Designing a minibinder against PhoU

The target is PhoU, an accessory protein of phosphate-specific transport, from Sphingomonadales. The site is a mostly helical surface where nonpolar side chains lie among charged ones.

Target sequence: MDMSHLKTSHTVSAFDDEIVDIAVAINTMCDAATRALDASIDALVHGDEEDAQRLIQADLHLDELESDLEKKVMRSIALRAPVADDLRYLVMAIRIGAMLERSGDHAKNMAKRVGMVDLTNAAPLMHKLREMTRLGTSMLGQSVDCFNRSEASLATVVRDRDAQLNRHFDEFTEMVSAAMRDDPGFVDTGVQLLFISKQLERVGDYAKNIAGSAHYIITGEHL

Starting binder, 82 residues: MDFEELLEELIDAFDKFIGNTKDPALRPRLKALRSRAISYFKAIDDIVGGLDDGFDFRPRVLRSFIDFFFKLLQREVRKEEE

Computed backbone of the complex, before any changes:
């Protein structure tokens, strides 16, 4: 009995459903990562160590989401024998998921510093960190939209925004350095703020790499 | 660790598993799965190697594939024994 006709029809329909599930999983991870980054800055600004501790523990959920995404992809490879563009999409989905999980790790690293920062006379620095966070979370969202909506033009937007984030990082570094020179009592807080700002700079790098992966899938060319 | 080292790890894992399988009727199917796994391993590596991403993504993805496909191999043996 030749079952290849029925298997082929079922395989194509089931694969389309799996692609939708993978796209949904990536959106869920992006939402979790951006919420973690926003909550980490809120905890920092308010000195809320209890919320910071909840954020540290919630990062385990993002790790689980990445593991589930990998399982979906590997199952699809094993069952559907995808080739060419389909295999490339699936490999890129794993890569994108890993970068979203890493972005959540950076939020966790920021939350770990909440109790180490003295917010006295730090309002301009906090405003800058909020701006950097807003830019980084927007870039992550746009990079995932680039992938899920096949909108290659969003990859150049994300790249340009990464350049802007890097300029904010450089400006922030100068502001902290100046505050340390002006008041040696600020040094301990300043070191923590430099560490926190570096986490946001790395989130921008991941968003740029997600967008680059999406651009490659859409156009076949590297950005 | 580079592609050749990971490929050798994949091949060694399959050959060890196939060598320990007592039912000779399973060996041709297990060898076919081995050949399929090697083919996908090479295809995945080609895709990842073309990205030039600078992250430690390439070995992690290849190891994840090794682990998952080995579990698939184990499941095929159990299904045939039923």
């Amino acid at each position: 009995m030749d079952m290849s006709h029925l298997k082929t029809s079922h395989t194509v329909s089931a694969f389309d459903d799996e692609i939708v599930d993978i796209a949904v999983a990536i959106n869920t991870m992006c939402d979790a990562a951006t919420r973690a980054l926003d909550a980490s800055i809120d905890a920092l600004v308010h000195g809320d160590e209890e919320d910071a501790q909840r954020l540290i523990q919630a990062d385990l959920h993002l790790d689980e989401l990445e593991s589930d995404l990998e399982k979906k992809v590997m199952r699809s490879i094993a069952l559907r024998a995808p080739v060419a563009d389909d295999l490339r999409y699936l490999v890129m989905a794993i890569r994108i998921g890993a970068m979203l999980e890493r972005s959540g790790d950076h939020a966790k690293n920021m939350a770990k510093r909440v109790g180490m920062v003295d917010l006295t006379n730090a309002a301009p620095l906090m405003h800058k960190l909020r701006e950097m966070t807003r830019l980084g979370t927007s870039m992550l969202g746009q990079s995932v939209d680039c992938f899920n909506r096949s909108e290659a033009s969003l990859a150049t937007v994300v790249r340009d925004r990464d350049a802007q984030l890097n300029r904010h990082f450089d400006e922030f570094t100068e502001m902290v350095s100046a505050a340390m020179r002006d008041d040696p009592g600020f040094v301990d807080t300043g070191v923590q703020l430099l560490f926190i700002s570096k986490q946001l700079e790395r989130v921008g790098d991941y968003a740029k790499n997600i967008a680059g992966s999406a651009h490659y899938i859409i156009t076949g060319e590297h950005l | 660790m580079d592609f050749e080292e990971l490929l050798e790890e994949l091949i060694d894992a399959f050959d060890k598993f196939i060598g320990n399988t007592k039912d000779p009727a399973l060996r041709p199917r297990l060898k076919a799965l081995r050949s399929r796994a090697i083919s996908y391993f090479k295809a995945i590596d080609d895709i990842v190697g073309g990205l030039d991403d600078g992250f430690d993504f390439r070995p992690r993805v290849l190891r994840s594939f090794i682990d998952f496909f080995f579990k698939l191999l184990q499941r095929e043996v159990r299904k045939e024994e039923e």

All structures and binding outcomes here are computed predictions, with nothing measured. Each trial mutates the reference, the best design so far, and is compared with it.

Trial 1. Binder L51 sits in a loop, and the starting design has no reliable bound pose. How would you describe the impact of L to F at position 51 on binding? Prediction: positive, most likely. F51 lies against target M92, R95, S213, Y216 and H222. A broad ring probably fills this patch better than leucine. The variant becomes the reference.

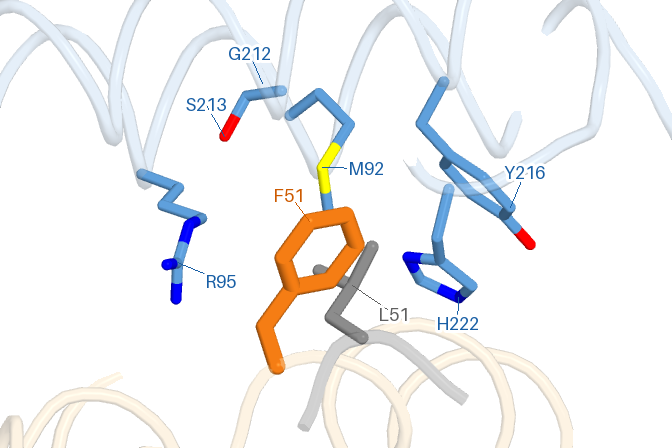
L to F at position 51 near target M92, R95, Y216 and H222, with the old side chain gray, the new one orange and target residues blue. Dashes in these pictures mark polar contacts in a single prediction; the text goes by what most predictions agree on, which may be fewer bonds.

Trial 2. Binder F57, in helix 3, rests on target I94 and R95. Is F to Y at position 57 enhancing, neutral or detrimental for affinity? Prediction: detrimental. Y57 keeps R95 but loses I94. Elsewhere, binder I47 gains target M92, and binder R36 loses its hydrogen bond to the target A78 backbone. The hydroxyl may suit this nonpolar spot poorly. The reference stays.

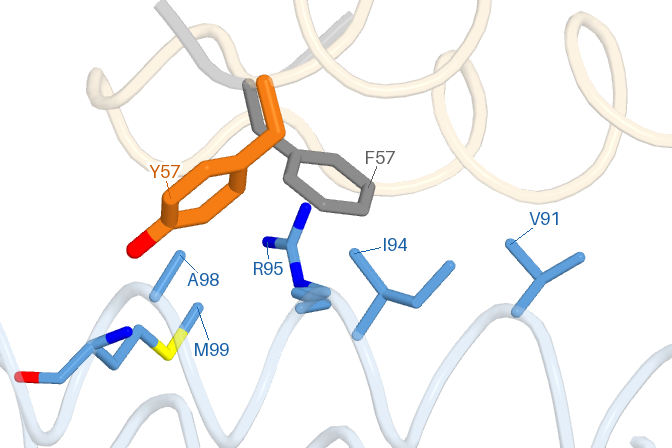
F to Y at position 57 near target I94 and R95.

Trial 3. Binder loop residue F55 contacts target A98, M99, R102 and Y206, while F65 in helix 3 meets target M74. If the binder carried F to Y at position 55 and F to D at position 65, would it bind more strongly? Prediction: no, it would weaken greatly. No dependable pose remains, and the pair is dropped. A charge against methionine is a plausible cause, though this trial cannot separate the mutations.

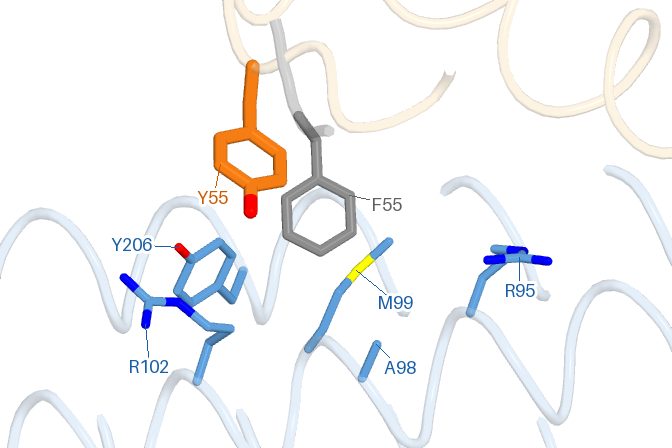
F to Y at position 55 near target A98, M99, R102 and Y206.

Trial 4. In binder helix 2, R29 has no lasting target contact and A43 only grazes target L87. Does the variant with R to E at position 29 and A to G at position 43 enhance binding? Prediction: no, binding is essentially unaltered. E29 sits near the like charge of target D2, G43 still grazes L87, and binder R36 loses its hydrogen bond. Both mutated positions seem peripheral, and neither mutation is kept.

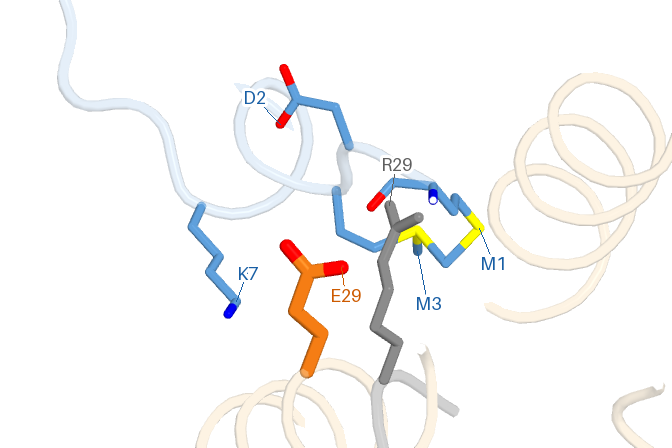
R to E at position 29 near target M1, D2, M3 and K7.

Trial 5. Binder I47, in helix 2, nestles against target L87, R88 and V91, and F55 covers the patch around target M99. Which way does affinity shift with I to A at position 47 and F to N at position 55? Prediction: sharply downward. The model finds no convincing pose. Both mutations remove nonpolar bulk, which probably explains the loss, although their shares are unknown. The reference stays.

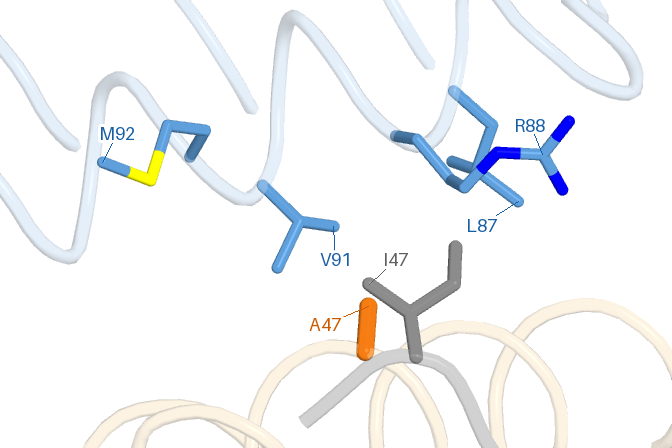
I to A at position 47 near target L87, R88, V91 and M92.

Trial 6. Binder F51 spans target M92, R95, S213, Y216 and H222. How would you describe the impact of F to S at position 51? Prediction: negative, most likely. The pose becomes uncertain, as it is with leucine here. Neither a small polar group nor a branched aliphatic one appears to replace the ring, so F51 stays.

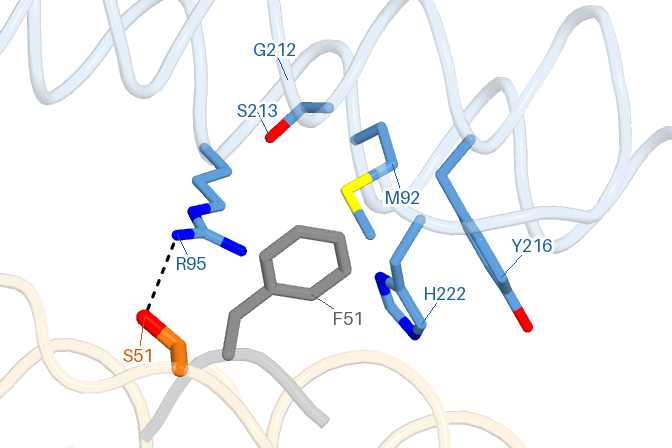
F to S at position 51 near target M92, R95, Y216 and H222.

Trial 7. Binder L72, in helix 3, just brushes target A78. How would you classify the effect of L to M at position 72 on affinity? Prediction: neutral. M72 settles more fully on A78, but one flexible nonpolar chain against so small a residue seems about as good as another. L72 is retained.

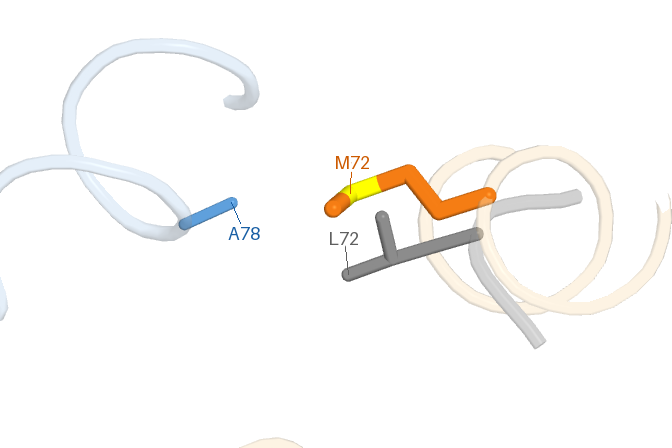
L to M at position 72 near target A78.

Trial 8. Binder R36, in helix 2, hydrogen-bonds to the target A78 backbone, and S64, in helix 3, to target E70. With R to I at position 36 and S to D at position 64, would binding get stronger? Prediction: no, it would weaken. No trustworthy pose emerges. Isoleucine's side chain cannot hydrogen-bond, and aspartate may repel E70. Since trial 4 loses the R36 bond harmlessly, that loss alone seems insufficient. Both mutations are discarded.

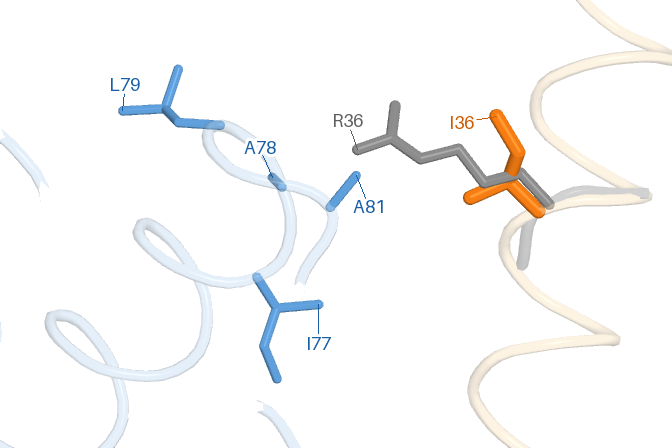
R to I at position 36, laid onto the reference pose, near target I77, A78, L79 and A81.

Trial 9. In binder helix 2, Y40 lies on target I77, A81, P82 and L87 and hydrogen-bonds to the backbone of A81 and P82, while G50 scarcely reaches target H222. Does combining Y to N at position 40 with G to L at position 50 enhance binding? Prediction: no, it reduces binding. The binder has no clear placement. Asparagine probably cannot match tyrosine's reach and surface, but L50 may also contribute. The reference stays.

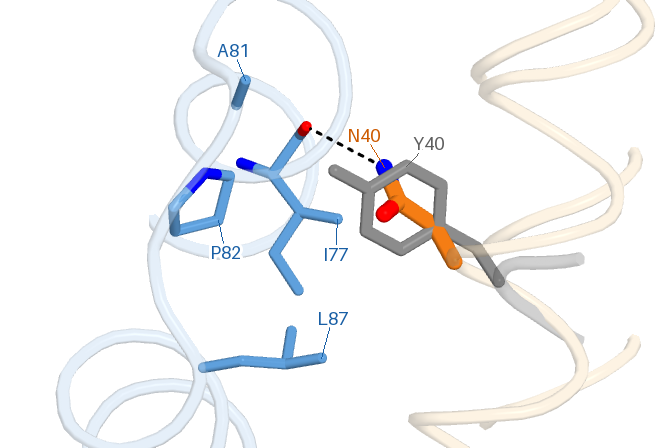
Y to N at position 40 near target I77, A81, P82 and L87.

Trial 10. Binder E8, in helix 1, makes no steady contact, and G50 lies at the fringe of target H222. Which way do E to Q at position 8 and G to K at position 50 shift affinity? Prediction: upward. K50 lies along target Y216, and a backbone hydrogen bond links it to H222, while Q8 remains out of contact. This points toward lysine, although neither mutation is tested alone. Both enter the reference.

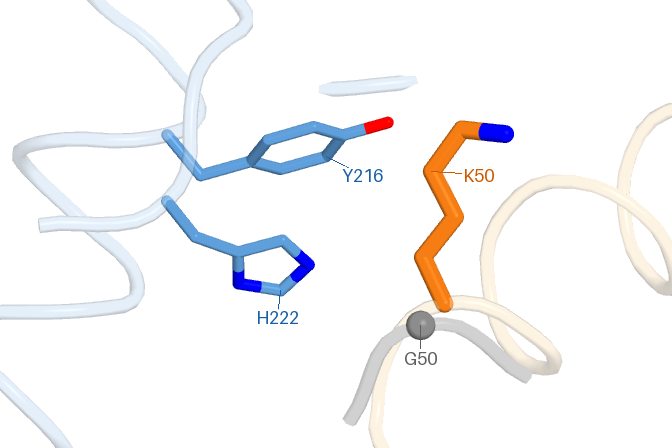
G to K at position 50 near target Y216 and H222.

Trial 11. Binder F55 now touches target M99 and Y206. What is the impact of F to Y at position 55 by itself? Prediction: negligible, most likely. Y55 keeps Y206 and trades M99 for R102, so either ring seems acceptable. This casts suspicion on D65 in trial 3, though the reference has since changed. F55 is retained.

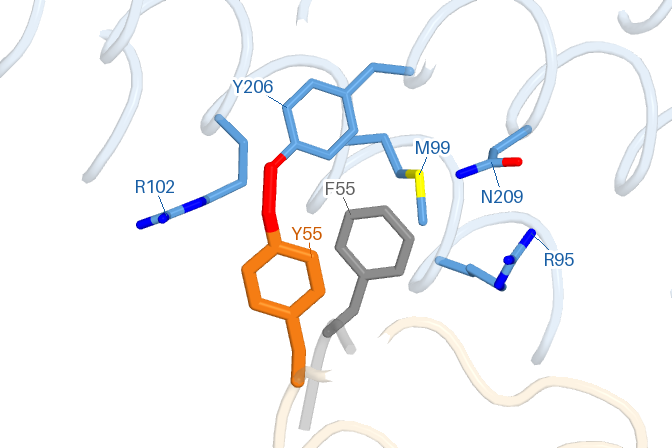
F to Y at position 55 near target M99, R102 and Y206.

Trial 12. Binder K50 engages target Y216 and H222, while S64 touches and hydrogen-bonds to target E70. How would you classify K to W at position 50 together with S to R at position 64? Prediction: strongly detrimental. No reliable pose survives. Arginine might seem a natural partner for E70, but either bulky replacement could crowd the interface. The reference stays.

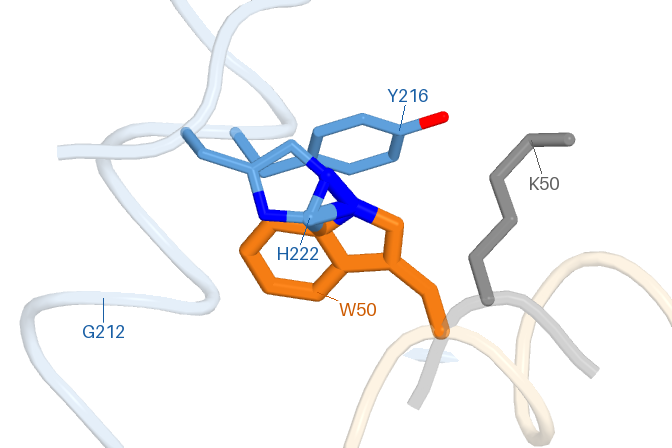
K to W at position 50 near target G212, Y216 and H222.

Trial 13. In binder helix 3, F68 rests on target M74, R75 and A78, while the binder's own R75 has no stable contact. If the binder carried F to L at position 68 and R to H at position 75, would it bind more strongly? Prediction: no, it would weaken. L68 keeps only M74, and H75 makes no steady contact. Lost packing is one possibility, but the histidine could matter too. Neither is kept.

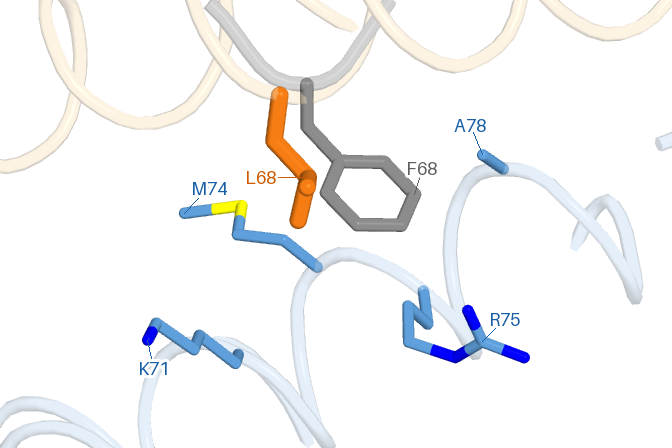
F to L at position 68 near target M74, R75 and A78.

Trial 14. Binder F68 still covers those three target residues, and its neighbor F69 meets target A78. Does the variant with F to A at position 68 and F to V at position 69 enhance binding? Prediction: yes, it does. A68 touches only M74, V69 hardly reaches A78, and binder S64 loses its hydrogen bond to E70. However, binder I44 and F65 gain target I77, and binder V61 gains target M74. Removing both rings may let the helices seat better, so lost packing at 68 alone is a poor explanation for trial 13. Both mutations join the reference.

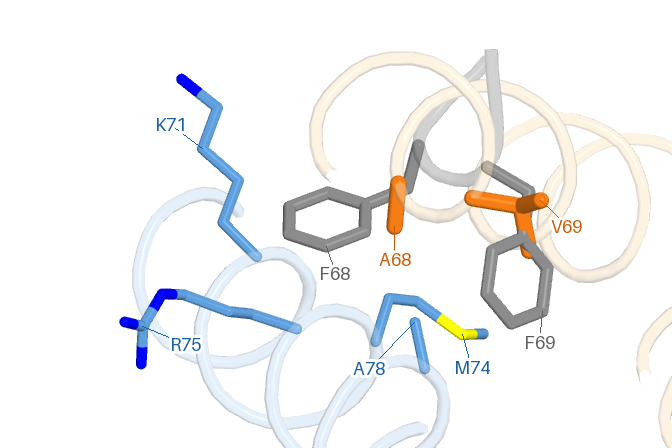
F to A at position 68 and F to V at position 69 near target M74, R75 and A78.

Trial 15. Binder K71, in helix 3, has no persistent target contact. Which way does K to E at position 71 shift affinity? Prediction: upward. E71 also lacks steady contact. Elsewhere, binder D53 gains packing on target R95, and F51 loses target S213. The contacts do not clearly explain the gain, though the charge reversal may suit nearby target R75. The mutation is kept.

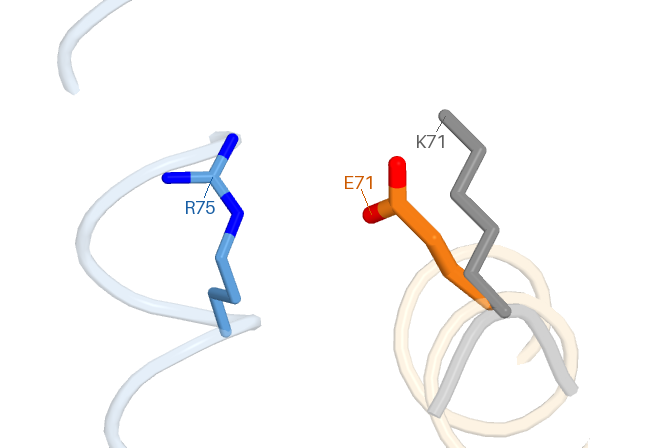
K to E at position 71 near target R75.

The best design overall comes from trial 15 and carries Q8, K50, F51, A68, V69 and E71. It has a confidently modelled interface and is predicted to bind far better than the start.

Final binder: MDFEELLQELIDAFDKFIGNTKDPALRPRLKALRSRAISYFKAIDDIVGKFDDGFDFRPRVLRSFIDAVFELLQREVRKEEE

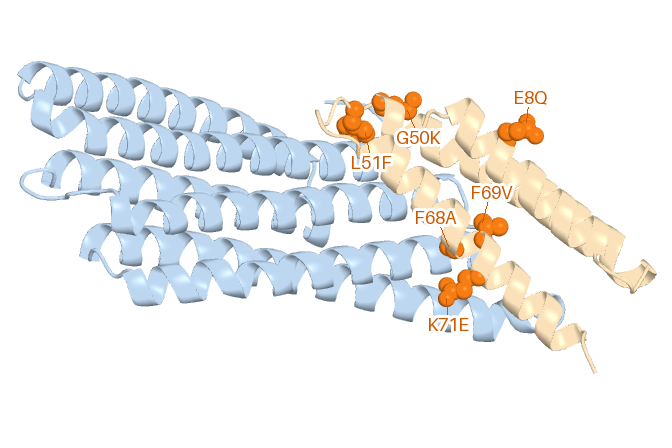
The final complex, with the target pale blue, the binder pale orange and side chains that differ from the start as orange spheres.

What does this target want? The predictions favor a nonpolar core with polar edges. Binder F51 supplies a ring against target M92, R95, Y216 and H222, and F57 a ring without a hydroxyl against I94, R95 and A98. Binder Y40 combines packing with backbone hydrogen bonds at target A81 and P82. Binder I44 and I47 cover target I77, L87 and V91, while V61 and F65 cover M74. Around them, binder K50 lies along target Y216, D53 forms a salt bridge with target R95, and R60 pairs with target E66 and E70.

The predictions also favor small side chains at binder 68 and 69 together, and glutamate over lysine at 71. They disfavor leucine or serine at 51 and tyrosine at 57. Less certainly, because the evidence comes from paired mutations, they argue against shrinking 40 or 47, losing the ring at 55, placing tryptophan at 50, or putting a charge at 64 or 65.